# Swapping side chains on a minibinder for a Uma2 family endonuclease

The surface covered by this binder was built from the target's N-terminal strands, the turn between them, and a neighboring patch of strands and loops. It mixed hydrophobic side chains with acidic ones and exposed backbone. The target was a Uma2 family endonuclease from Myxococcota, possibly a single domain of the protein.

Target sequence: MVAELIDGELHLQPRPSIPHASAASRLFGILFDPFSRGRGGPGGWTFLFQPELHFGVEPDILVPDLAGWRRERLPELPDAPFLTLAQDWVCEIVSPGTSAVDRGRKRRIYARESVGHLWLVDPLAKVVEIYRLHSGRWTEVATFEGNAVVRAEPFDAIELDLAILWER

The starting minibinder, 80 residues long: MKLTKKQATKIAIKALRKHAKKVDPDGKDPIFVKLIKKQEKRIRKYVDEAPDDEVNELAEALIPAAAVIRRGWKWLKEQR

Structure prediction before any mutation:
Amino acid sequence: MVAELIDGELHLQPRPSIPHASAASRLFGILFDPFSRGRGGPGGWTFLFQPELHFGVEPDILVPDLAGWRRERLPELPDAPFLTLAQDWVCEIVSPGTSAVDRGRKRRIYARESVGHLWLVDPLAKVVEIYRLHSGRWTEVATFEGNAVVRAEPFDAIELDLAILWER
Amino acid sequence: MKLTKKQATKIAIKALRKHAKKVDPDGKDPIFVKLIKKQEKRIRKYVDEAPDDEVNELAEALIPAAAVIRRGWKWLKEQR
Repeated sequence: MVAELIDGELHLQPRPSIPHASAASRLFGILFDPFSRGRGGPGGWTFLFQPELHFGVEPDILVPDLAGWRRERLPELPDAPFLTLAQDWVCEIVSPGTSAVDRGRKRRIYARESVGHLWLVDPLAKVVEIYRLHSGRWTEVATFEGNAVVRAEPFDAIELDLAILWER
Repeated sequence: MKLTKKQATKIAIKALRKHAKKVDPDGKDPIFVKLIKKQEKRIRKYVDEAPDDEVNELAEALIPAAAVIRRGWKWLKEQR
């Protein structure tokens, strides 16, 4: 289980299912070379897997599945157990047993902290929903399903083959 | 062995209070007094609502969760 503070309250998140863990690992792998290393893509990003992020004075402590920062905002990783710098991109992968209410509260916190993009990935439904923050509100810019090959903000410099996320 | 809900709650609250003392040793900071009571209430709710066969696993998760909470409280104290 992973511990979070949402609106200052303790929330324990269940262990990832195998589909959840697989989708997270594969998505990270797809994005890392082109966007973190600049191999086959523009680079310019730093990604962390399940980082502990501290926001506000409640406090809020969130542990998203994946997070990304533009490298100029996070040029070096500190020797620290958590960050207080809001990410530019966040990905939450849906698991059985997670609360829709808790996901809604986390989305409001990410908006408050000015996170630029949010991906919601459901590996059982095989759906990727992409949101961009605009004027403090989430705008759904795309929803992709199944085995589509897509270009998805903010990583639209590459084609993303969704079938890779659901491979068995 | 199998923990009762009462035993699991006691273990989790003891862990929380141990970590809280590292942040507020005198127990007199009104901000942390309020935060501690809020988390104790949340822990009781978690244990009360858990299925009986998940109580041990929950207690094992709540112990390290107290350290996560302490990290957040320590950072807030250092900002003041």

All structures and binding outcomes here were computed, and none was measured.

The binder's second helix ran along target residues Asp7 to Leu12, hydrogen bonding to their backbone. Its third helix covered the target's Leu5, Leu10 and Ile61 and reached into the neighboring loops. Each candidate was made from the best design so far, called the parent.

## 1. R42F and A65W

The binder's Arg42, in helix 2, hydrogen bonded to target His11 and the backbone of target Leu10. Both it and Ala65, in helix 3, rested against that leucine. The candidate was flagged as probably far looser than the parent and was dropped.

No reliable bound arrangement emerged. Tryptophan may have been too bulky for the alanine's place, though the two swaps were not separated.

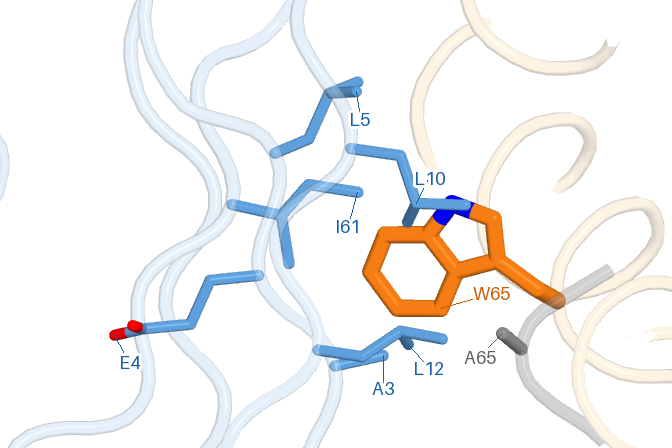
A65W near target Ala3, Leu5, Leu10 and Leu12, with the old side chain in gray, the new one in orange and target residues in blue. The close-ups each come from a single predicted structure, whose polar contacts are dashed; the text goes by what most predictions agree on, which may be fewer bonds.

## 2. Q39N and W75F

Binder Gln39, in helix 2, hydrogen bonded to the backbone of target Gly8 and Leu10, while binder Trp75, in helix 3, lay against target Phe82 and Thr84. In the prediction, the pair seemed to help binding, and the candidate became the parent.

Asn39 kept the backbone bonds, and Phe75 met target His54 and Thr84. Binder Leu35 gained contact with target Gly8 and Pro59, while binder Arg71 left target Pro81 and Phe82. A shorter amide may have made the same bonds with less flexibility to lose, but either swap could have supplied the gain.

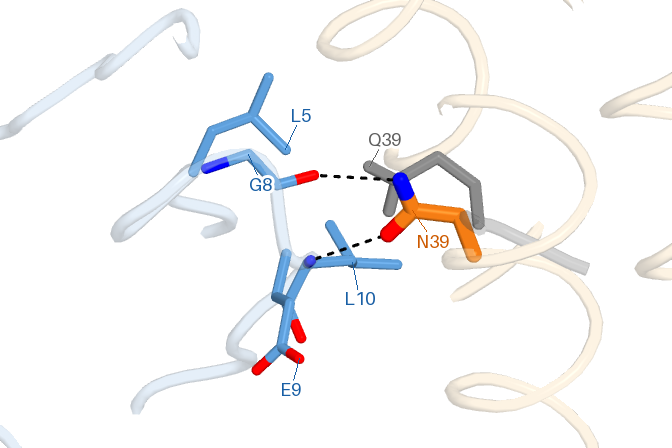
Q39N beside target Leu5, Gly8, Glu9 and Leu10.

## 3. R71K

Arg71, in the binder's third helix, formed a salt bridge with target Glu52. With R71K, predicted binding ranked alongside the parent's, so the parent stayed.

Lysine kept the bridge and leaned on the glutamate, and binder Phe75 added contacts with target Phe55 and Pro59. Either positive side chain apparently served.

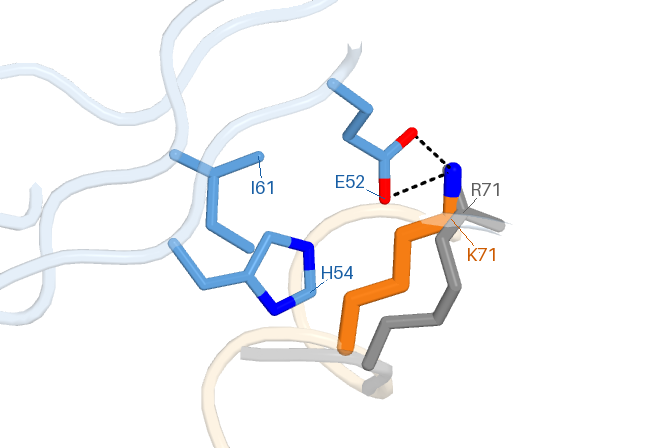
R71K with target Glu52, His54 and Ile61.

## 4. K38D

Binder Lys38, in helix 2, hydrogen bonded to the backbone of target Asp7 and lay along target Glu9. Grafting K38D onto the parent loosened its modelled grip, and the swap was discarded.

Aspartate made no lasting target contact, and binder Leu35 lost target Pro59. A short, negative side chain was probably a poor match for this acidic turn.

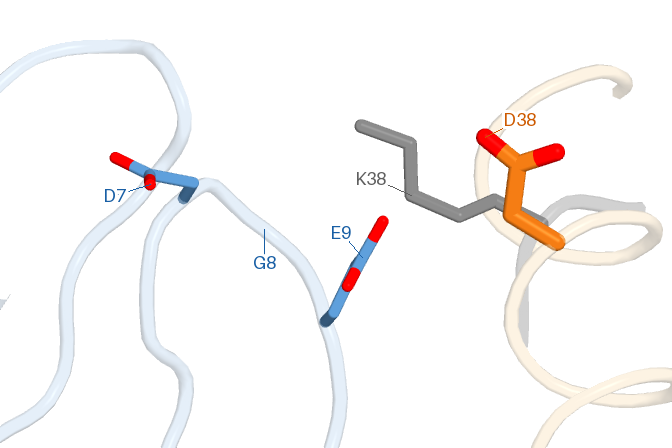
K38D beside target Asp7, Gly8 and Glu9.

## 5. I69V

Binder Ile69, in helix 3, sat against target Leu5 and Leu10. By the model's reckoning, the I69V candidate was a stronger binder than the parent, and it was carried forward.

Valine touched the same leucines, and binder Phe75 picked up target Phe55. Trimming one carbon may have let the helix settle more comfortably while keeping the contact hydrophobic.

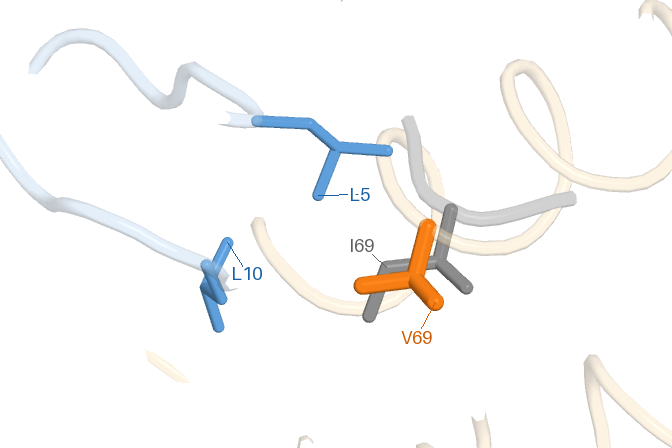
I69V with target Leu5 and Leu10.

## 6. G72A and F75A

In the binder's third helix, Gly72 only grazed target Leu5, Pro59 and Ile61, while binder Phe75 pressed against target His54, Phe55 and Thr84. Computed binding after both swaps was worse than the parent's, and neither was kept.

Ala72 made firmer contact with target Pro59 and Ile61, but Ala75 scarcely reached target His54 and Phe82. The cost could have come from the missing ring, crowding by the added methyl group, or both.

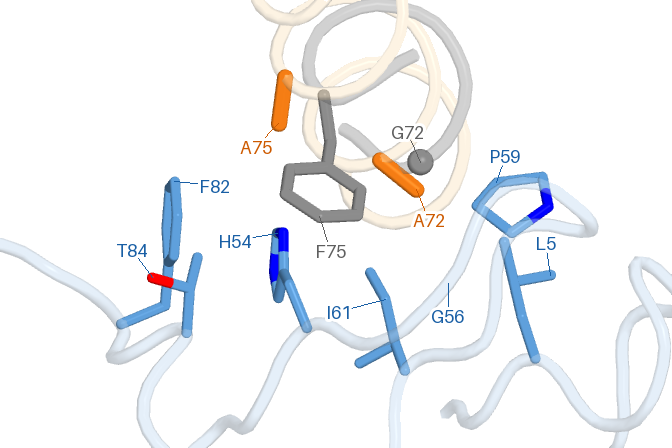
F75A and G72A among target residues including His54, Pro59, Ile61, Phe82 and Thr84.

## 7. I36T

Binder Ile36, in helix 2, had no persistent contact with the target. I36T was predicted to bind more loosely than the parent and was set aside.

Threonine stayed off the target too, and binder Phe75 lost target Phe55. The contacts explained little, though a smaller, polar residue might have disturbed the binder's own packing.

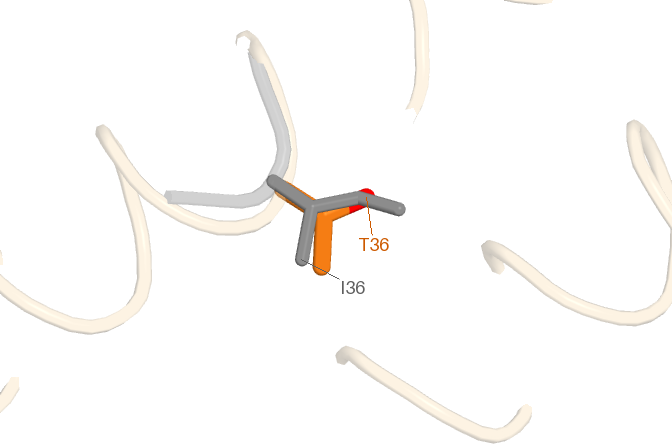
I36T, with no target residue near enough to be drawn.

## 8. N39Y and R42N

Binder Asn39 hydrogen bonded to the backbone of target Gly8 and Leu10, and binder Arg42 both touched and bonded to target Leu10 and His11. Together the swaps seemed to hurt predicted binding badly, so the parent stood.

Tyr39 spread over target Leu5, Gly8, Glu9 and Leu10, but bonded only to the glycine. Asn42 held target Leu10 and lost His11. Binder Lys38 also let go of the turn, and binder Leu35 of target Pro59. The large ring may have displaced its neighbors, though the pairing left the blame uncertain.

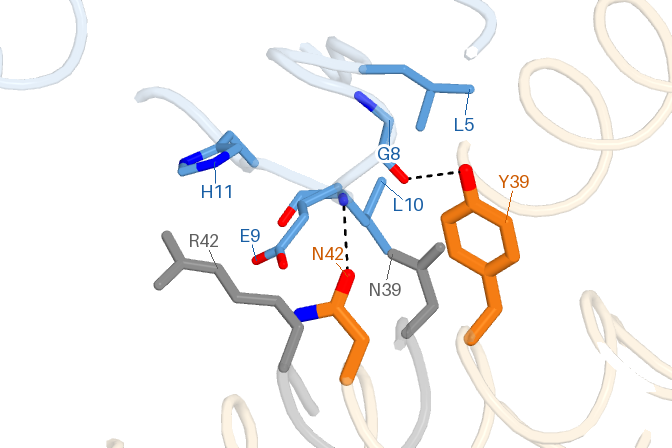
N39Y and R42N along target Leu5 and Gly8 through His11.

## 9. L62I and G72I

In helix 3, binder Leu62 rested on target Leu12, and binder Gly72 brushed target Leu5, Pro59 and Ile61. With isoleucine at both positions, the candidate ranked far below the parent in expected binding and was dropped.

The binder could not be placed with confidence. A branched side chain in the glycine's narrow space was a plausible cause, but L62I may have contributed.

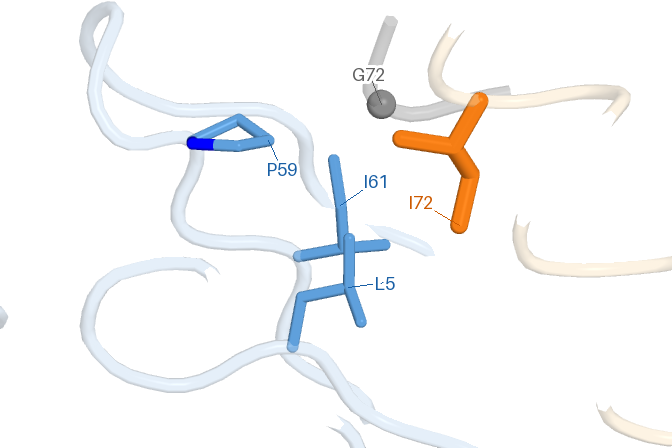
G72I with target Leu5, Pro59 and Ile61.

## 10. N56P

Binder Asn56, early in helix 3, made no lasting target contact. Putting proline there left the modelled grip essentially unchanged, and the parent was retained.

Proline also stayed clear of the target, while binder Gln79 gained a hydrogen bond to the backbone of target Gly56. Helices often tolerate proline near their start, which may explain the result.

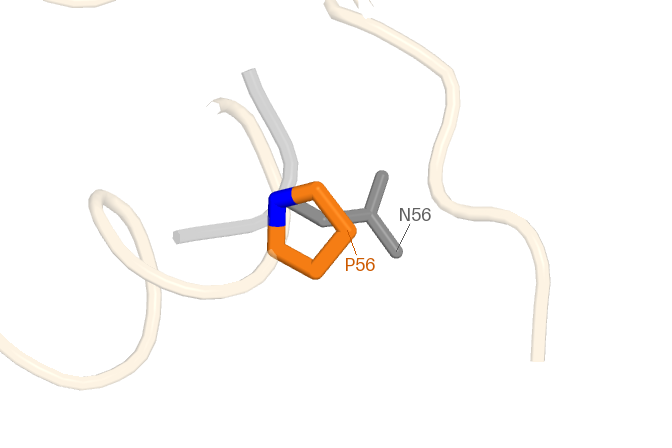
N56P, with no target residue within drawing distance.

## 11. K38Q and A65R

Binder Lys38 engaged target Asp7 and Glu9, and binder Ala65 sat on target Leu10. The model judged this candidate a far weaker binder than the parent, and it went no further.

There was no trustworthy complex to inspect. Removing a positive charge beside the acidic turn and forcing a long, charged residue against a leucine could each have done harm.

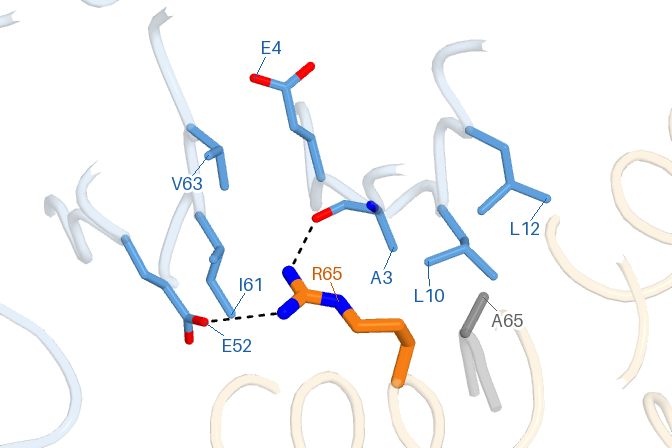
A65R among target residues including Ala3, Leu10, Leu12, Glu52 and Ile61.

## 12. L35K

Binder Leu35, in helix 2, leaned on target Pro59. Predicted binding after L35K was far worse than the parent's, so leucine stayed.

Lysine formed a salt bridge with target Glu58 and a hydrogen bond to the backbone of target Asp7. However, binder Lys38 lost its own bond there, and binder Phe75 lost target Phe55. The new polar contacts apparently could not repay the lost hydrophobic packing and the disturbance nearby.

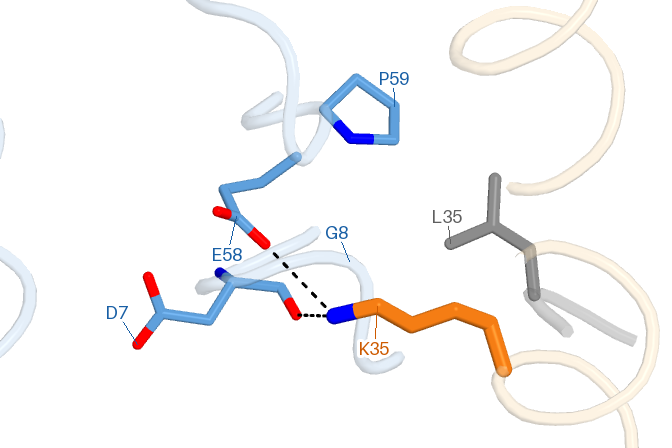
L35K with target Asp7, Gly8, Glu58 and Pro59.

## 13. G72A

Binder Gly72, in faint contact with target Leu5, Pro59 and Ile61, was now changed on its own. The calculation flagged G72A as probably looser than the parent, and glycine was kept.

Alanine pressed on target Pro59 and Ile61, while binder Phe75 lost target His54 and Phe55 and gained Phe82. Even a methyl group seemed enough to shift the helix, a reading consistent with both earlier candidates that replaced this glycine.

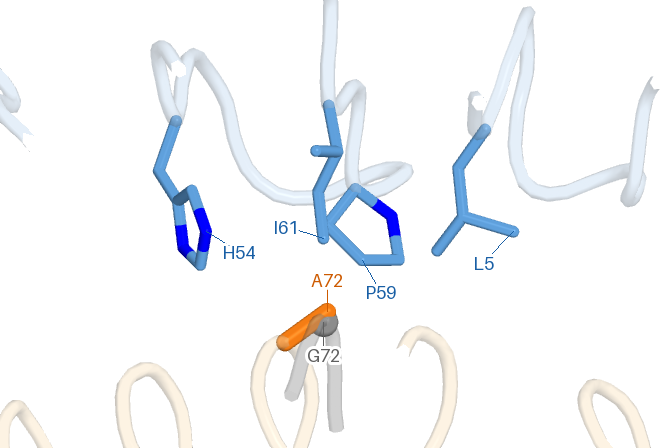
G72A near target Leu5, His54, Pro59 and Ile61.

## 14. W73M

Binder Trp73, in helix 3, only skimmed target Pro59. W73M appeared to help computed binding, and this candidate became the parent.

Methionine made no stable contact with the target, so the contacts did not explain the gain. Shedding a bulky ring at the interface's edge may have eased the fit.

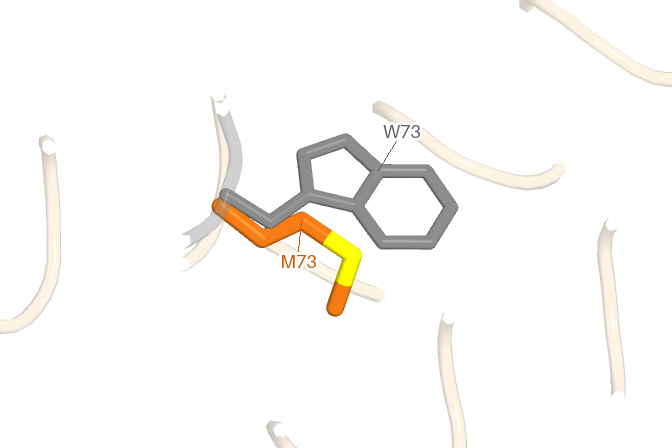
W73M, with no target residue close enough to show.

## 15. Y46H and F75L

Binder Tyr46, in helix 2, covered target His11 and Leu12 and hydrogen bonded to the latter's backbone. Binder Phe75 touched target His54, Phe55 and Thr84. With both swaps, predicted binding ranked below the parent's, and the candidate was dropped.

His46 hardly reached target Leu10 and Leu12, and Leu75 traded target Thr84 for Gly56. Binder Arg42 stopped resting on target Leu10, as did binder Leu76 on target Val57. Losing the tyrosine's reach was a plausible cause, but neither swap was tested alone.

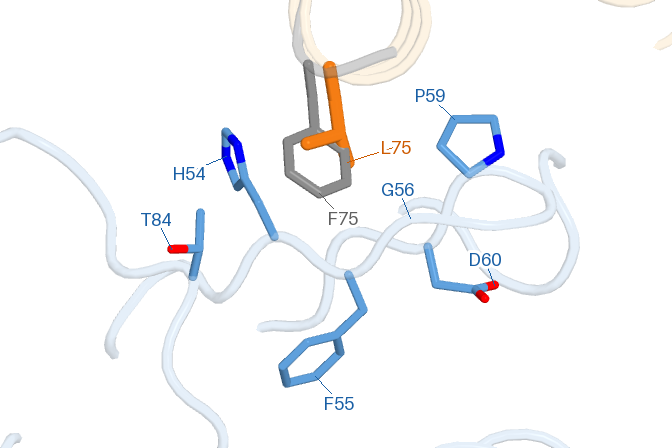
F75L among target residues including His54, Phe55, Gly56 and Thr84.

## 16. N39H

Binder Asn39 bridged the backbone of target Gly8 and Leu10. Grafting N39H onto the parent greatly loosened its predicted grip, so asparagine stayed.

Histidine touched target Glu9 and Leu10 but made neither hydrogen bond, and binder Leu35 lost target Gly8 and Pro59. An amide can donate and accept hydrogen bonds at a spacing that suits exposed backbone. Glutamine and asparagine apparently offered that geometry, while histidine and tyrosine did not.

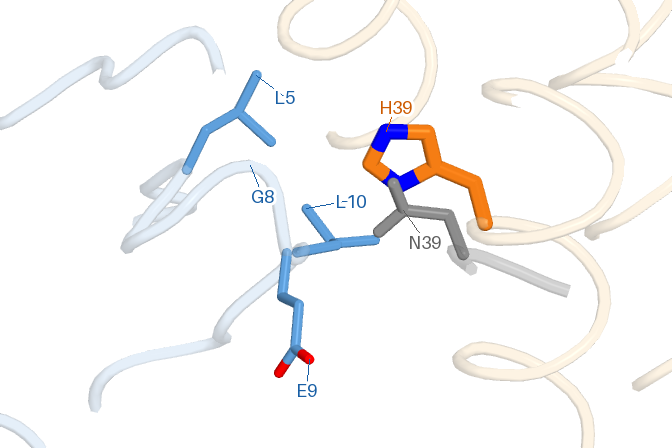
N39H beside target Leu5, Gly8, Glu9 and Leu10.

## 17. A65G

Binder Ala65 rested its methyl group on target Leu10. By the model's estimate, A65G bound about as well as the parent, which was retained.

Glycine only brushed target Ala3, Leu10 and Leu12. Alongside the tryptophan and arginine candidates, this suggested that being small mattered more here than making contact.

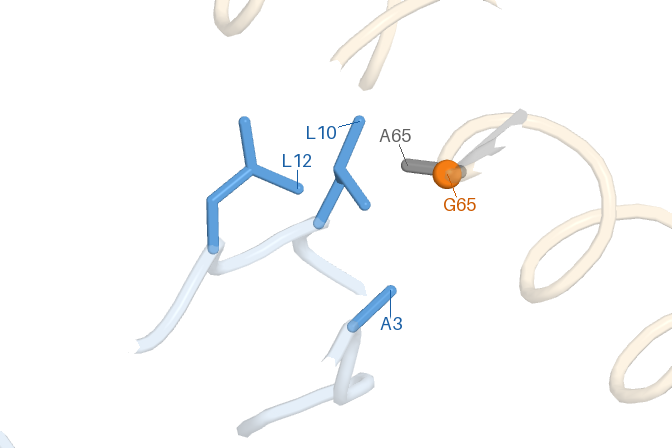
A65G with target Ala3, Leu10 and Leu12.

## 18. R42A

Binder Arg42 lay against target Leu10 and His11 and hydrogen bonded to both. Computed binding after R42A was on par with the parent's, and the swap was not adopted.

Alanine gave up those interactions and touched only target Glu9. The arginine's bonds may have barely repaid the cost of immobilizing it and stripping away its water. This shifted suspicion toward A65W and N39Y in the earlier pairs, without clearing R42F or R42N.

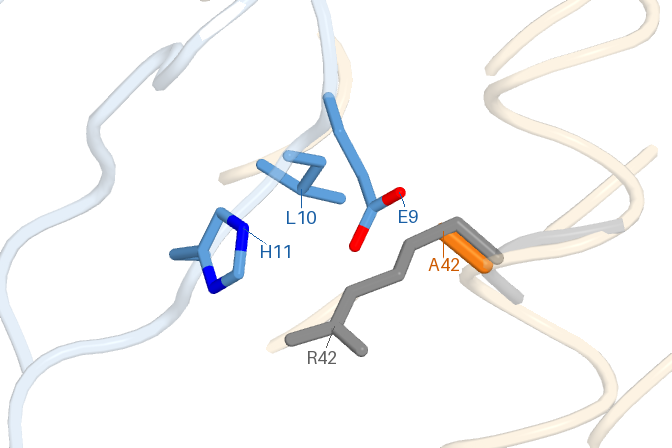
R42A beside target Glu9, Leu10 and His11.

## What this target wants from a binder

The best design was candidate 14, carrying Q39N, I69V, W73M and W75F. It was predicted to bind far better than the starting design, and its interface was modelled with confidence.

Final sequence: MKLTKKQATKIAIKALRKHAKKVDPDGKDPIFVKLIKKNEKRIRKYVDEAPDDEVNELAEALIPAAAVVRRGMKFLKEQR

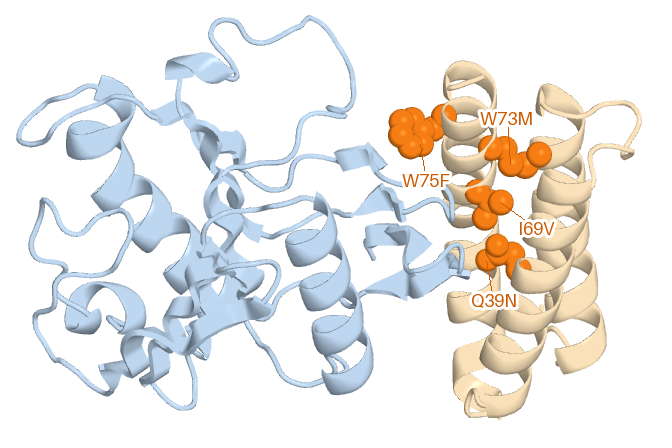
The final complex, with the target in pale blue, the binder in pale orange and side chains that differ from the start as orange spheres.

On the binder's second helix, the predictions favored an amide at position 39 to hold the backbone of target Gly8 and Leu10, leucine at 35 against target Pro59, and lysine at 38 beside the acidic turn. Isoleucine beat threonine at 36 despite making no lasting contact. Tyrosine at 46 looked useful, on the evidence of a paired swap, whereas the well-connected binder Arg42 was dispensable.

On the third helix, they favored small residues over the target's hydrophobic patch: alanine or glycine at 65, valine at 69 and glycine at 72. Arginine or lysine at 71 could pair with target Glu52, and methionine beat tryptophan at 73. Phenylalanine at 75 appeared to suit target His54, Phe55 and Thr84, although that position was never changed alone.

The predictions argued against rings at binder position 39, lysine at 35, aspartate at 38, a side chain at 72 and probably bulk at 65. Several of those swaps made new contacts yet lowered predicted binding, seemingly because they disturbed the contacts already in place.